A minibinder against a putative nickel-responsive regulator

An arginine at the start of a helix, beside an exposed β-strand edge, was the landmark of this site on the target, a putative nickel-responsive regulator from Planctomycetota. All structures and binding effects described here were computed, and none was measured.

Target sequence: MSNIARFTVSIEEDLLERFDRYCQEESLATRSEAVRQLIHERLTNRAWETGHDEVAGTLTLVYDHHRPQLGQGLTKLQHDNTDLIIATTHIHLTHDTCLEVIILRGTARRLQQVAAQLKGMKGIIRGELVVARAGG

Starting binder, 89 residues: SSEEEIEELLRLLEEGLEKLEKQFEELEKIVEEMEKNGDSEESEKRVDELAIAIDSTSMYINEIQRKLNRASGDGDGAKVVSIYFFFYP

In silico complex, binder last:
Amino acid sequence: MSNIARFTVSIEEDLLERFDRYCQEESLATRSEAVRQLIHERLTNRAWETGHDEVAGTLTLVYDHHRPQLGQGLTKLQHDNTDLIIATTHIHLTHDTCLEVIILRGTARRLQQVAAQLKGMKGIIRGELVVARAGG
Amino acid sequence: SSEEEIEELLRLLEEGLEKLEKQFEELEKIVEEMEKNGDSEESEKRVDELAIAIDSTSMYINEIQRKLNRASGDGDGAKVVSIYFFFYP
Repeated sequence: MSNIARFTVSIEEDLLERFDRYCQEESLATRSEAVRQLIHERLTNRAWETGHDEVAGTLTLVYDHHRPQLGQGLTKLQHDNTDLIIATTHIHLTHDTCLEVIILRGTARRLQQVAAQLKGMKGIIRGELVVARAGG
Repeated sequence: SSEEEIEELLRLLEEGLEKLEKQFEELEKIVEEMEKNGDSEESEKRVDELAIAIDSTSMYINEIQRKLNRASGDGDGAKVVSIYFFFYP
């Protein structure tokens, strides 16, 4: 019976004008659809921003081990983040490539930052961060 | 006079709010029919068109509210308007 949620919000005139422009720029059909999208986006982003609790994760890298600058970059990043790194395992996949698995513990934000930095290094063929949330 | 302008704007606001409420009643009716009888391309089109019409009526109401804000001479605070949002399954 009550299948529609209705809200009334008071908003400054100038802010509404900017919001209507945003709706037009994003090609949203109605203000209500725009708000639904924004709420969803903000709640998704809040989960990452308020993730101050420690999480564990694995960062798996496949890279060309013949690149000395990459080896130096990996060593530097690990040194700069030793508080996050619990363990690392190095495996030769081929004569030219290595698999490295780095076990991490820290905030989700820091794990994401480290993963982004590593994925952005030249010579990284593949990088994947998997985060495990400790429920208990 | 400004009193006559304010009275006319209040009348238009009341008419806009009444139209908005009727539009919401129609929307609820269509959504209830869709839950009982299942969705169709036609019923989804009716909902989409009505949602756009509701949005337009709300914008018209906001224009009246802006005019009321100017006519009232209330300059000591931020001028505000009311926005109507709705979500349906």

That arginine, target Arg31, met Asp55, Ser58, Met59 and Asn62 on the binder's second helix. The binder's C-terminal strand paired with the target strand from Ala5 to Ile11, and its first helix covered target Asn3, Ile4 and Arg6. Each step mutated the best binder so far, called the reference, and was judged against it.

1. Asn62Thr made the modelled interaction stronger and became the reference. On the second helix, asparagine had hydrogen-bonded to target Arg31 and rested against target Leu16. Threonine kept only the hydrogen bond, and binder Ser58 lost its own bond to that arginine. Binder Val81 did gain contact with target Glu13, but these exchanges offered no clear explanation for the gain.

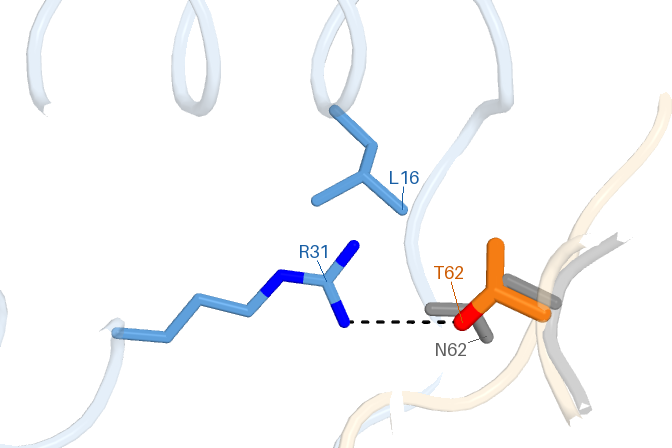
Asn62Thr beside target Leu16 and Arg31, with the old side chain gray, the new one orange and target residues blue. These views use one predicted model apiece and draw its polar contacts as dashes; some don't hold up in repeat predictions, and the text doesn't count them.

2. Phe24Asp + Asp55Tyr was predicted to be very harmful, and the binder could no longer be placed reliably. Phe24, on the first helix, had lain against target Arg6, while Asp55 had touched target Thr30 and hydrogen-bonded to the backbone of target Arg31. Losing either the aromatic surface or the small hydrogen-bond acceptor could have been responsible.

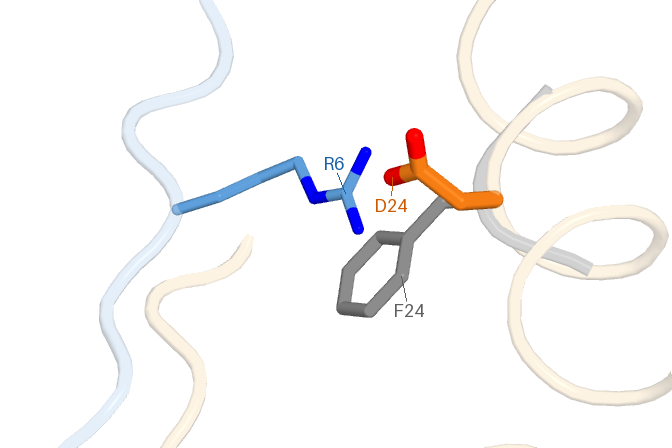
Phe24Asp near target Arg6, with the variant overlaid on the earlier pose.

3. With Glu28His, the modelled interaction became far weaker. This first-helix glutamate had leaned on target Ser2 and Ile4, whereas the variant had no dependable docking. A rigid, largely neutral ring may suit the target's N-terminus less than a flexible acid does, although such modest contacts hardly explained so large a loss.

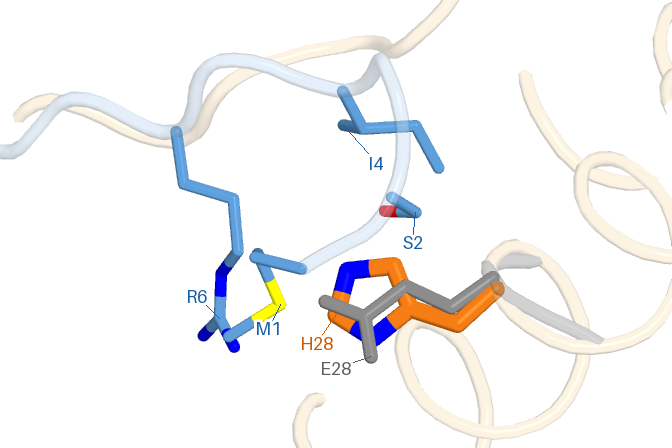
Glu28His superimposed on the earlier pose, with target Met1, Ser2, Ile4 and Arg6.

4. Val31Asn was predicted to be harmless, and the reference stayed. Further along the first helix, asparagine preserved valine's contact with target Ile4 and added a hydrogen bond to target Asn3, while binder Glu28 gained one to target Ser2. Such bonds compete with water, which may be why they brought no net benefit.

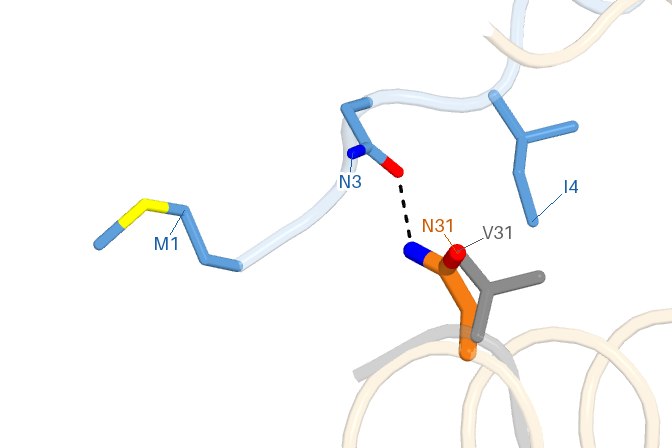
Val31Asn with target Met1, Asn3 and Ile4.

5. Ala51Val + Lys79Tyr weakened the modelled interaction and was dropped. Position 51, on the second helix, only grazed target Thr30 with either side chain. In the loop before the binder's strand, Tyr79 kept lysine's backbone hydrogen bond and packing with target Glu13. Binder Tyr88 lost a backbone hydrogen bond to target Arg36, but neither mutation could be singled out as the cause.

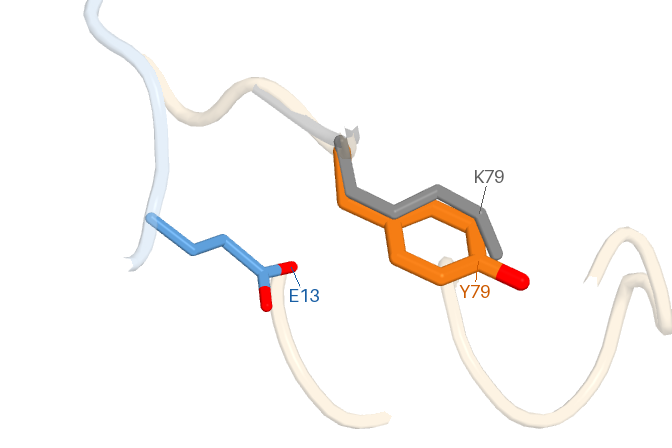
Lys79Tyr next to target Glu13.

6. Lys79Asp + Ser82Arg left predicted binding about the same and was not kept. Asp79 held the backbone bond to target Glu13, though it brought like charges close together. On the strand, Arg82 settled against target Thr8, which serine had only brushed. The effects may have cancelled, or both may have been small.

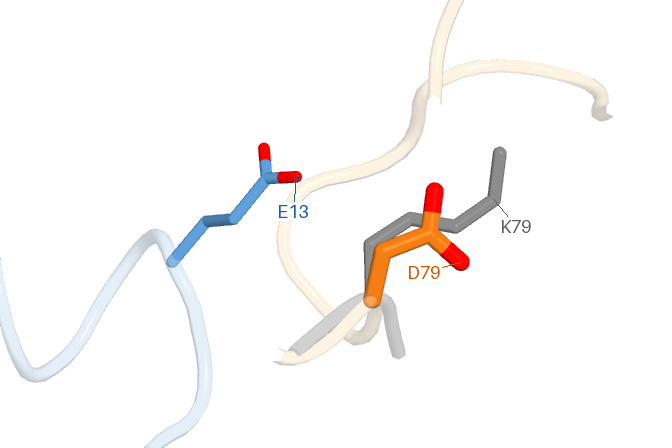
Lys79Asp next to target Glu13.

7. Val81Phe + Ile83Gln proved very harmful in the prediction, leaving no trustworthy complex. These strand residues had paired through their backbones with target Ile11 and Val9, and the Ile83 side chain had nestled against target Leu16 and Arg31. A polar amide probably suited that largely nonpolar contact poorly, and a ring at 81 may have crowded the interface.

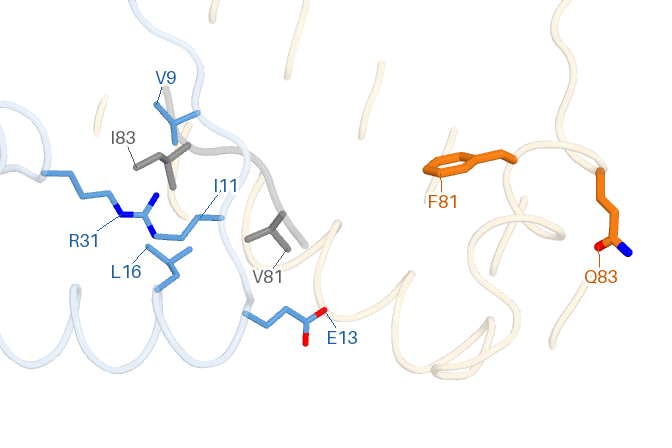
Val81Phe + Ile83Gln overlaid on the earlier pose, with target Val9, Ile11, Glu13, Leu16 and Arg31.

8. Phe87Met + Pro89Asp was predicted to be harmless but did not displace the reference. At the strand's end, methionine kept the backbone bond to target Ala5 and covered target Phe7, Val35, Arg36 and Ile39, suggesting that a flexible hydrophobic chain could stand in for the ring. The terminal Asp89 gave up proline's contact with target Asn3. Binder Tyr88 again lost its bond to target Arg36, making that loss a doubtful explanation for step 5.

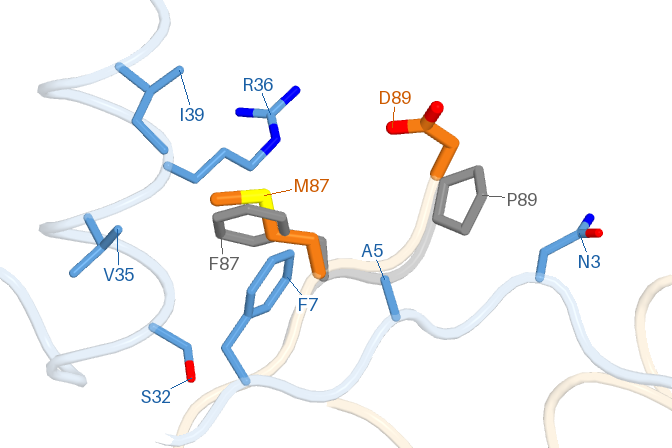
Phe87Met + Pro89Asp among target Asn3, Ala5, Phe7, Val35, Arg36 and Ile39.

9. After Asp55Tyr + Phe85Arg, the modelled interaction was far weaker and its geometry uncertain. Phe85 had reached from the binder's strand to target Phe7, Val9, Ser32 and Val35, a mostly nonpolar patch likely to resist a charge. Asp55 and its bond to the target Arg31 backbone were at stake too, as in step 2, so the blame could not be divided.

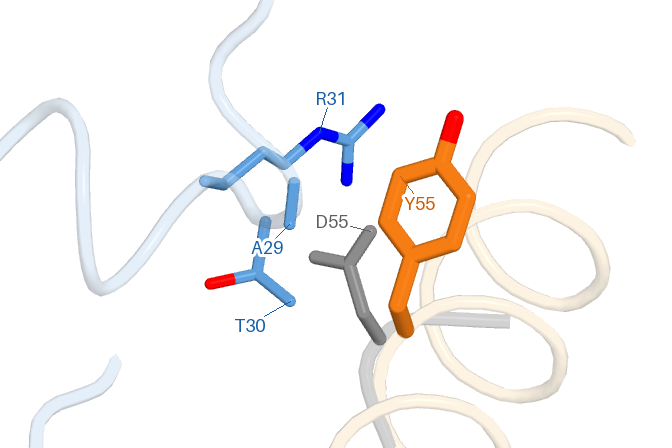
Asp55Tyr placed on the earlier pose, with target Ala29, Thr30 and Arg31.

10. Phe86Leu was predicted to be harmful. Leucine retained this strand position's contact with target Ile4 and its backbone hydrogen bond to target Ser32, and binder Phe87 even gained contact with that serine. The contacts did not account for the loss; perhaps the broader ring filled the space better or supported the binder's fold.

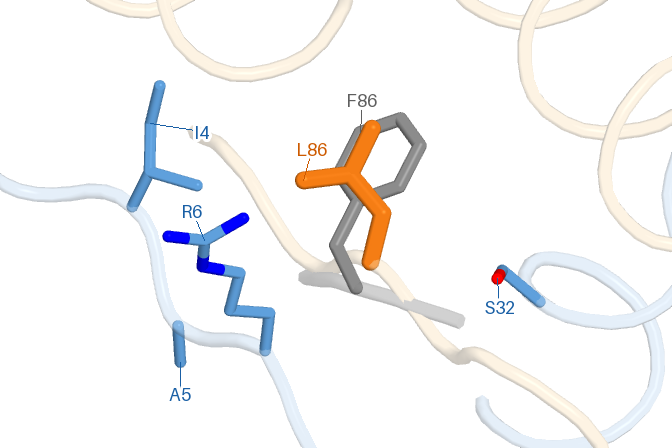
Phe86Leu with target Ile4, Ala5, Arg6 and Ser32.

11. Phe85Ser sharply weakened the modelled interaction, and no reliable arrangement emerged. Serine could in principle still pair with the backbone of target Phe7, but it was too small to replace a ring lying against target Phe7, Val9 and Val35. Made alone, this mutation showed that the side chain mattered, most likely as a hydrophobic anchor.

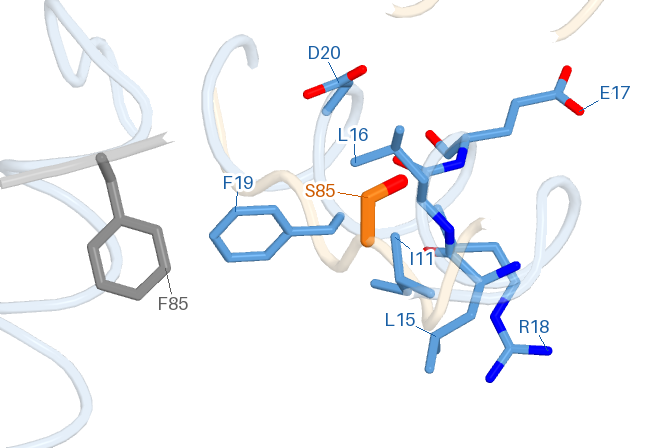
Phe85Ser overlaid on the earlier pose, with target Ile11 and Leu15 through Asp20.

12. Glu8Arg + Lys79His made no appreciable difference to predicted binding and was not carried forward. Binder position 8, on the first helix, had no lasting target contact before or after. His79 preserved the backbone bond and packing with target Glu13, consistent with a position that worked mainly through its backbone.

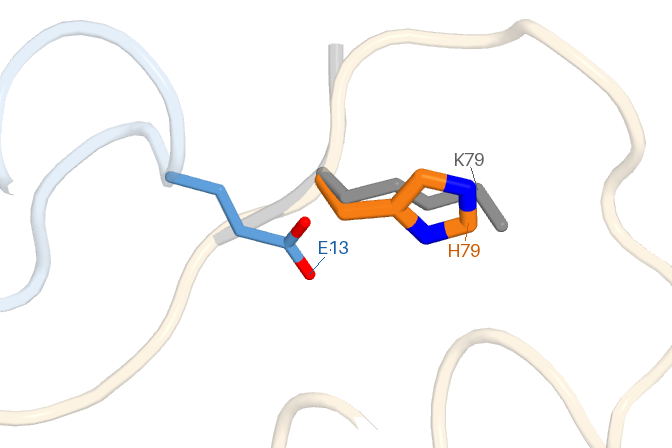
Lys79His beside target Glu13.

13. Lys79His + Phe86Asn was predicted to be severely harmful, and the binder lacked a convincing placement. Since histidine had been tolerated beside target Glu13 in step 12, suspicion fell on Asn86. Replacing the ring next to target Ile4 with a small polar group plausibly removed more nonpolar packing than leucine had.

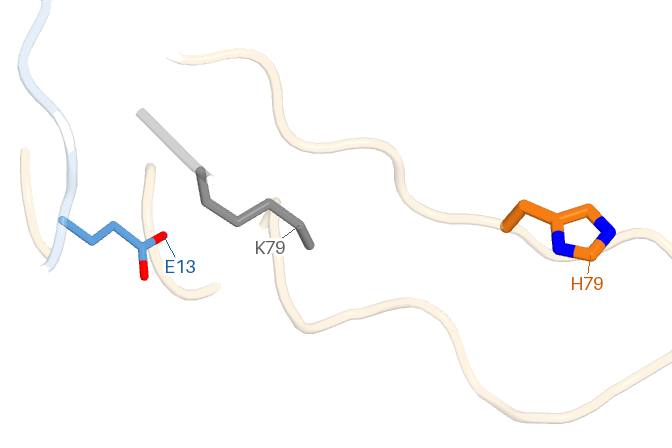
Lys79His and target Glu13, with the variant superimposed on the earlier pose.

14. Phe24Tyr + Arg70Glu made the modelled interaction much weaker, with no well-defined complex. Arg70, on the second helix, had formed a salt bridge with target Glu13, so glutamate presumably turned attraction into repulsion. The added hydroxyl on the ring facing target Arg6 might also have contributed.

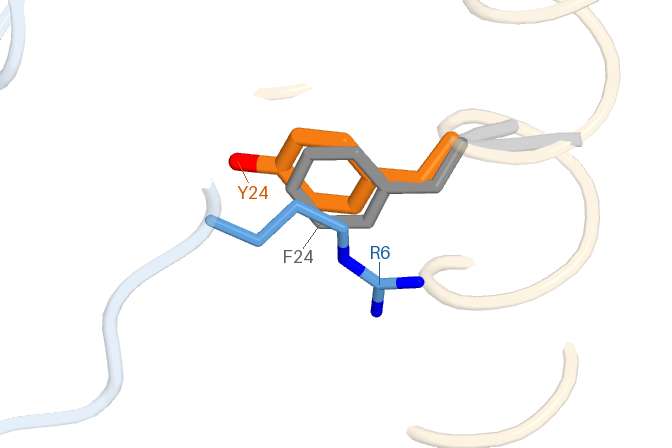
Phe24Tyr set onto the earlier pose near target Arg6.

15. Val80Tyr + Ile83Val was predicted to be helpful, and both strand mutations entered the reference. Tyr80 lay against target Ile11 and Glu12, as valine had, while Val83 kept the backbone bond to target Val9 and the contacts with target Leu16 and Arg31. Binder Thr62 now reached target Leu16 and binder Phe87 packed against target Ala5, though binder Val81 left target Glu13. A broader surface at 80 or a trimmer fit at 83 may have seated the strand better.

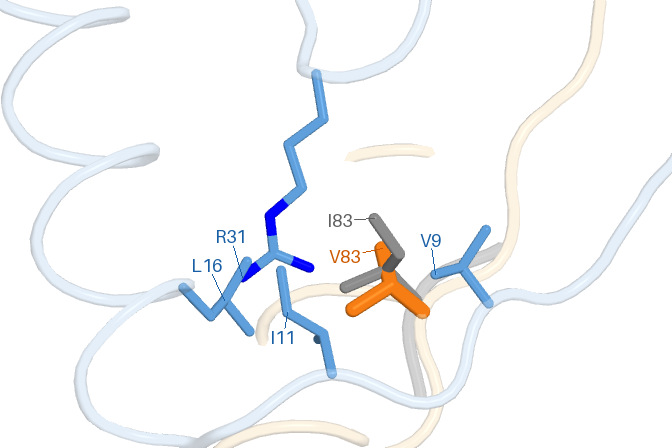
Ile83Val with target Val9, Ile11, Leu16 and Arg31.

16. With Thr62Tyr + Arg70Met, the modelled interaction became far weaker. Tyr62 still touched target Leu16, but its hydrogen bond went to target Glu17 instead of Arg31. Met70 lost the salt bridge to target Glu13, and binder Asn69 stopped packing against that glutamate. The second helix had thus given up polar links to both Arg31 and Glu13 on the target, and either loss could have mattered.

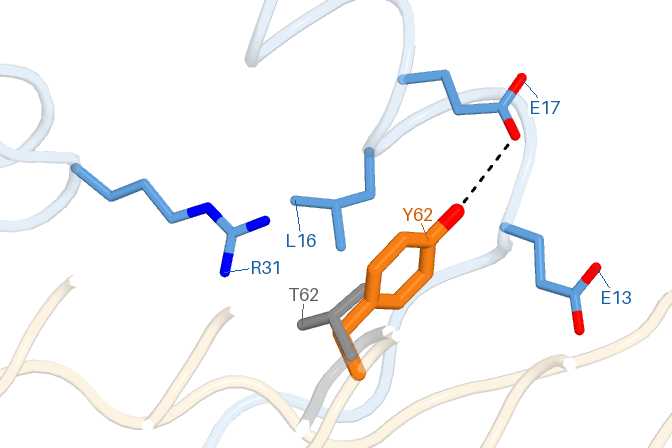
Thr62Tyr among target Glu13, Leu16, Glu17 and Arg31.

17. Glu35Ala + Tyr84Asp strengthened the modelled interaction and became the reference. On the strand, tyrosine had simply rested on target Thr8, whereas aspartate hydrogen-bonded to it and formed a salt bridge with target Arg6. On the first helix, Ala35 surrendered glutamate's hydrogen bond to target Asn3 and scarcely reached that residue. The new charge pair was the likelier source of the gain, although Asp84 was never tested alone.

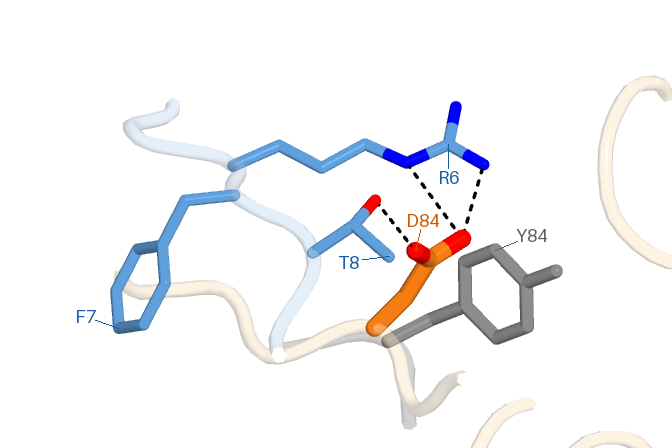
Tyr84Asp with target Arg6, Phe7 and Thr8.

18. Phe87Tyr + Tyr88Phe was predicted to be harmful and was set aside. Tyr87 kept its backbone bond to target Ala5 and its contact with target Arg36, but no longer packed against target Ala5, Phe7 or Val35. In the tail, Phe88 made fuller contact with target Ile4, while binder Glu28 lost a hydrogen bond to target Ser2. Given methionine's tolerance at 87, a hydroxyl ill suited to the nonpolar patch seemed a reasonable explanation.

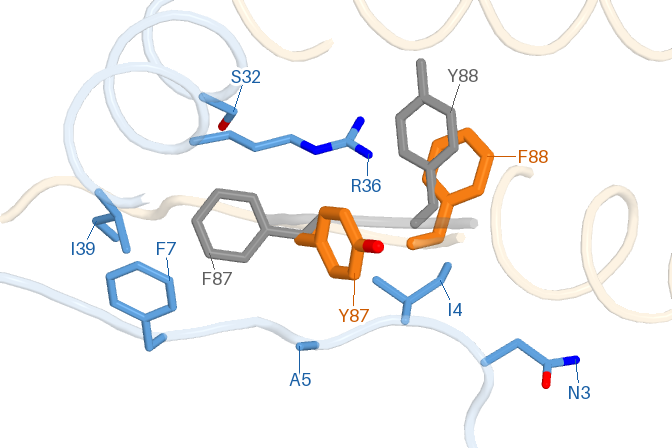
Phe87Tyr + Tyr88Phe with target Asn3, Ile4, Ala5, Phe7, Ser32, Arg36 and Ile39.

The best design was the reference from step 17, carrying Glu35Ala + Asn62Thr + Val80Tyr + Ile83Val + Tyr84Asp. Its modelled interaction was far stronger than the starting binder's, and its interface was predicted with confidence.

Final binder: SSEEEIEELLRLLEEGLEKLEKQFEELEKIVEEMAKNGDSEESEKRVDELAIAIDSTSMYITEIQRKLNRASGDGDGAKYVSVDFFFYP

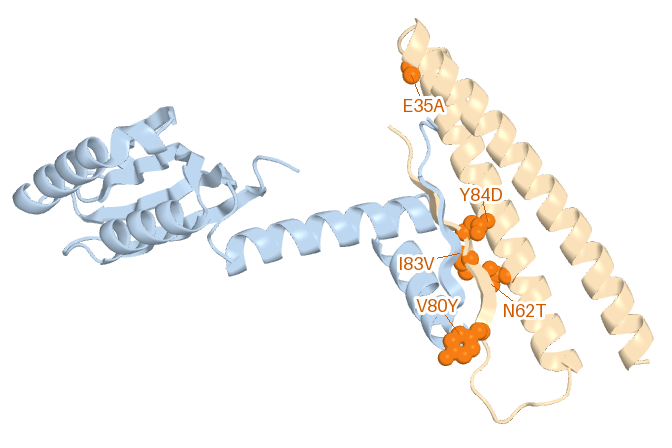
The whole final complex, with the target pale blue, the binder pale orange and side chains that differ from the start as orange spheres.

Overall, the predictions favored a binder strand paired with the target's edge through the backbones of positions 81, 83, 85 and 87, backed by nonpolar side chains. That meant phenylalanine at 85 against target Phe7, Val9 and Val35, phenylalanine at 86, phenylalanine or methionine at 87, and valine at 81. Valine at 83 was favored together with tyrosine at 80.

Around that core, the preferred binder had Asp84 and Phe24 at target Arg6, Thr62 and Asp55 at target Arg31, Arg70 opposite target Glu13, and Glu28 by the target's N-terminus. Binder positions 8, 31, 35, 82 and 89 accepted the changes tried. The predictions argued most directly against serine at 85, leucine at 86 and histidine at 28. Paired mutations also cautioned against polar groups at 83, 86 and 87, tyrosine at 55 or 62, and removing the positive charge at 70.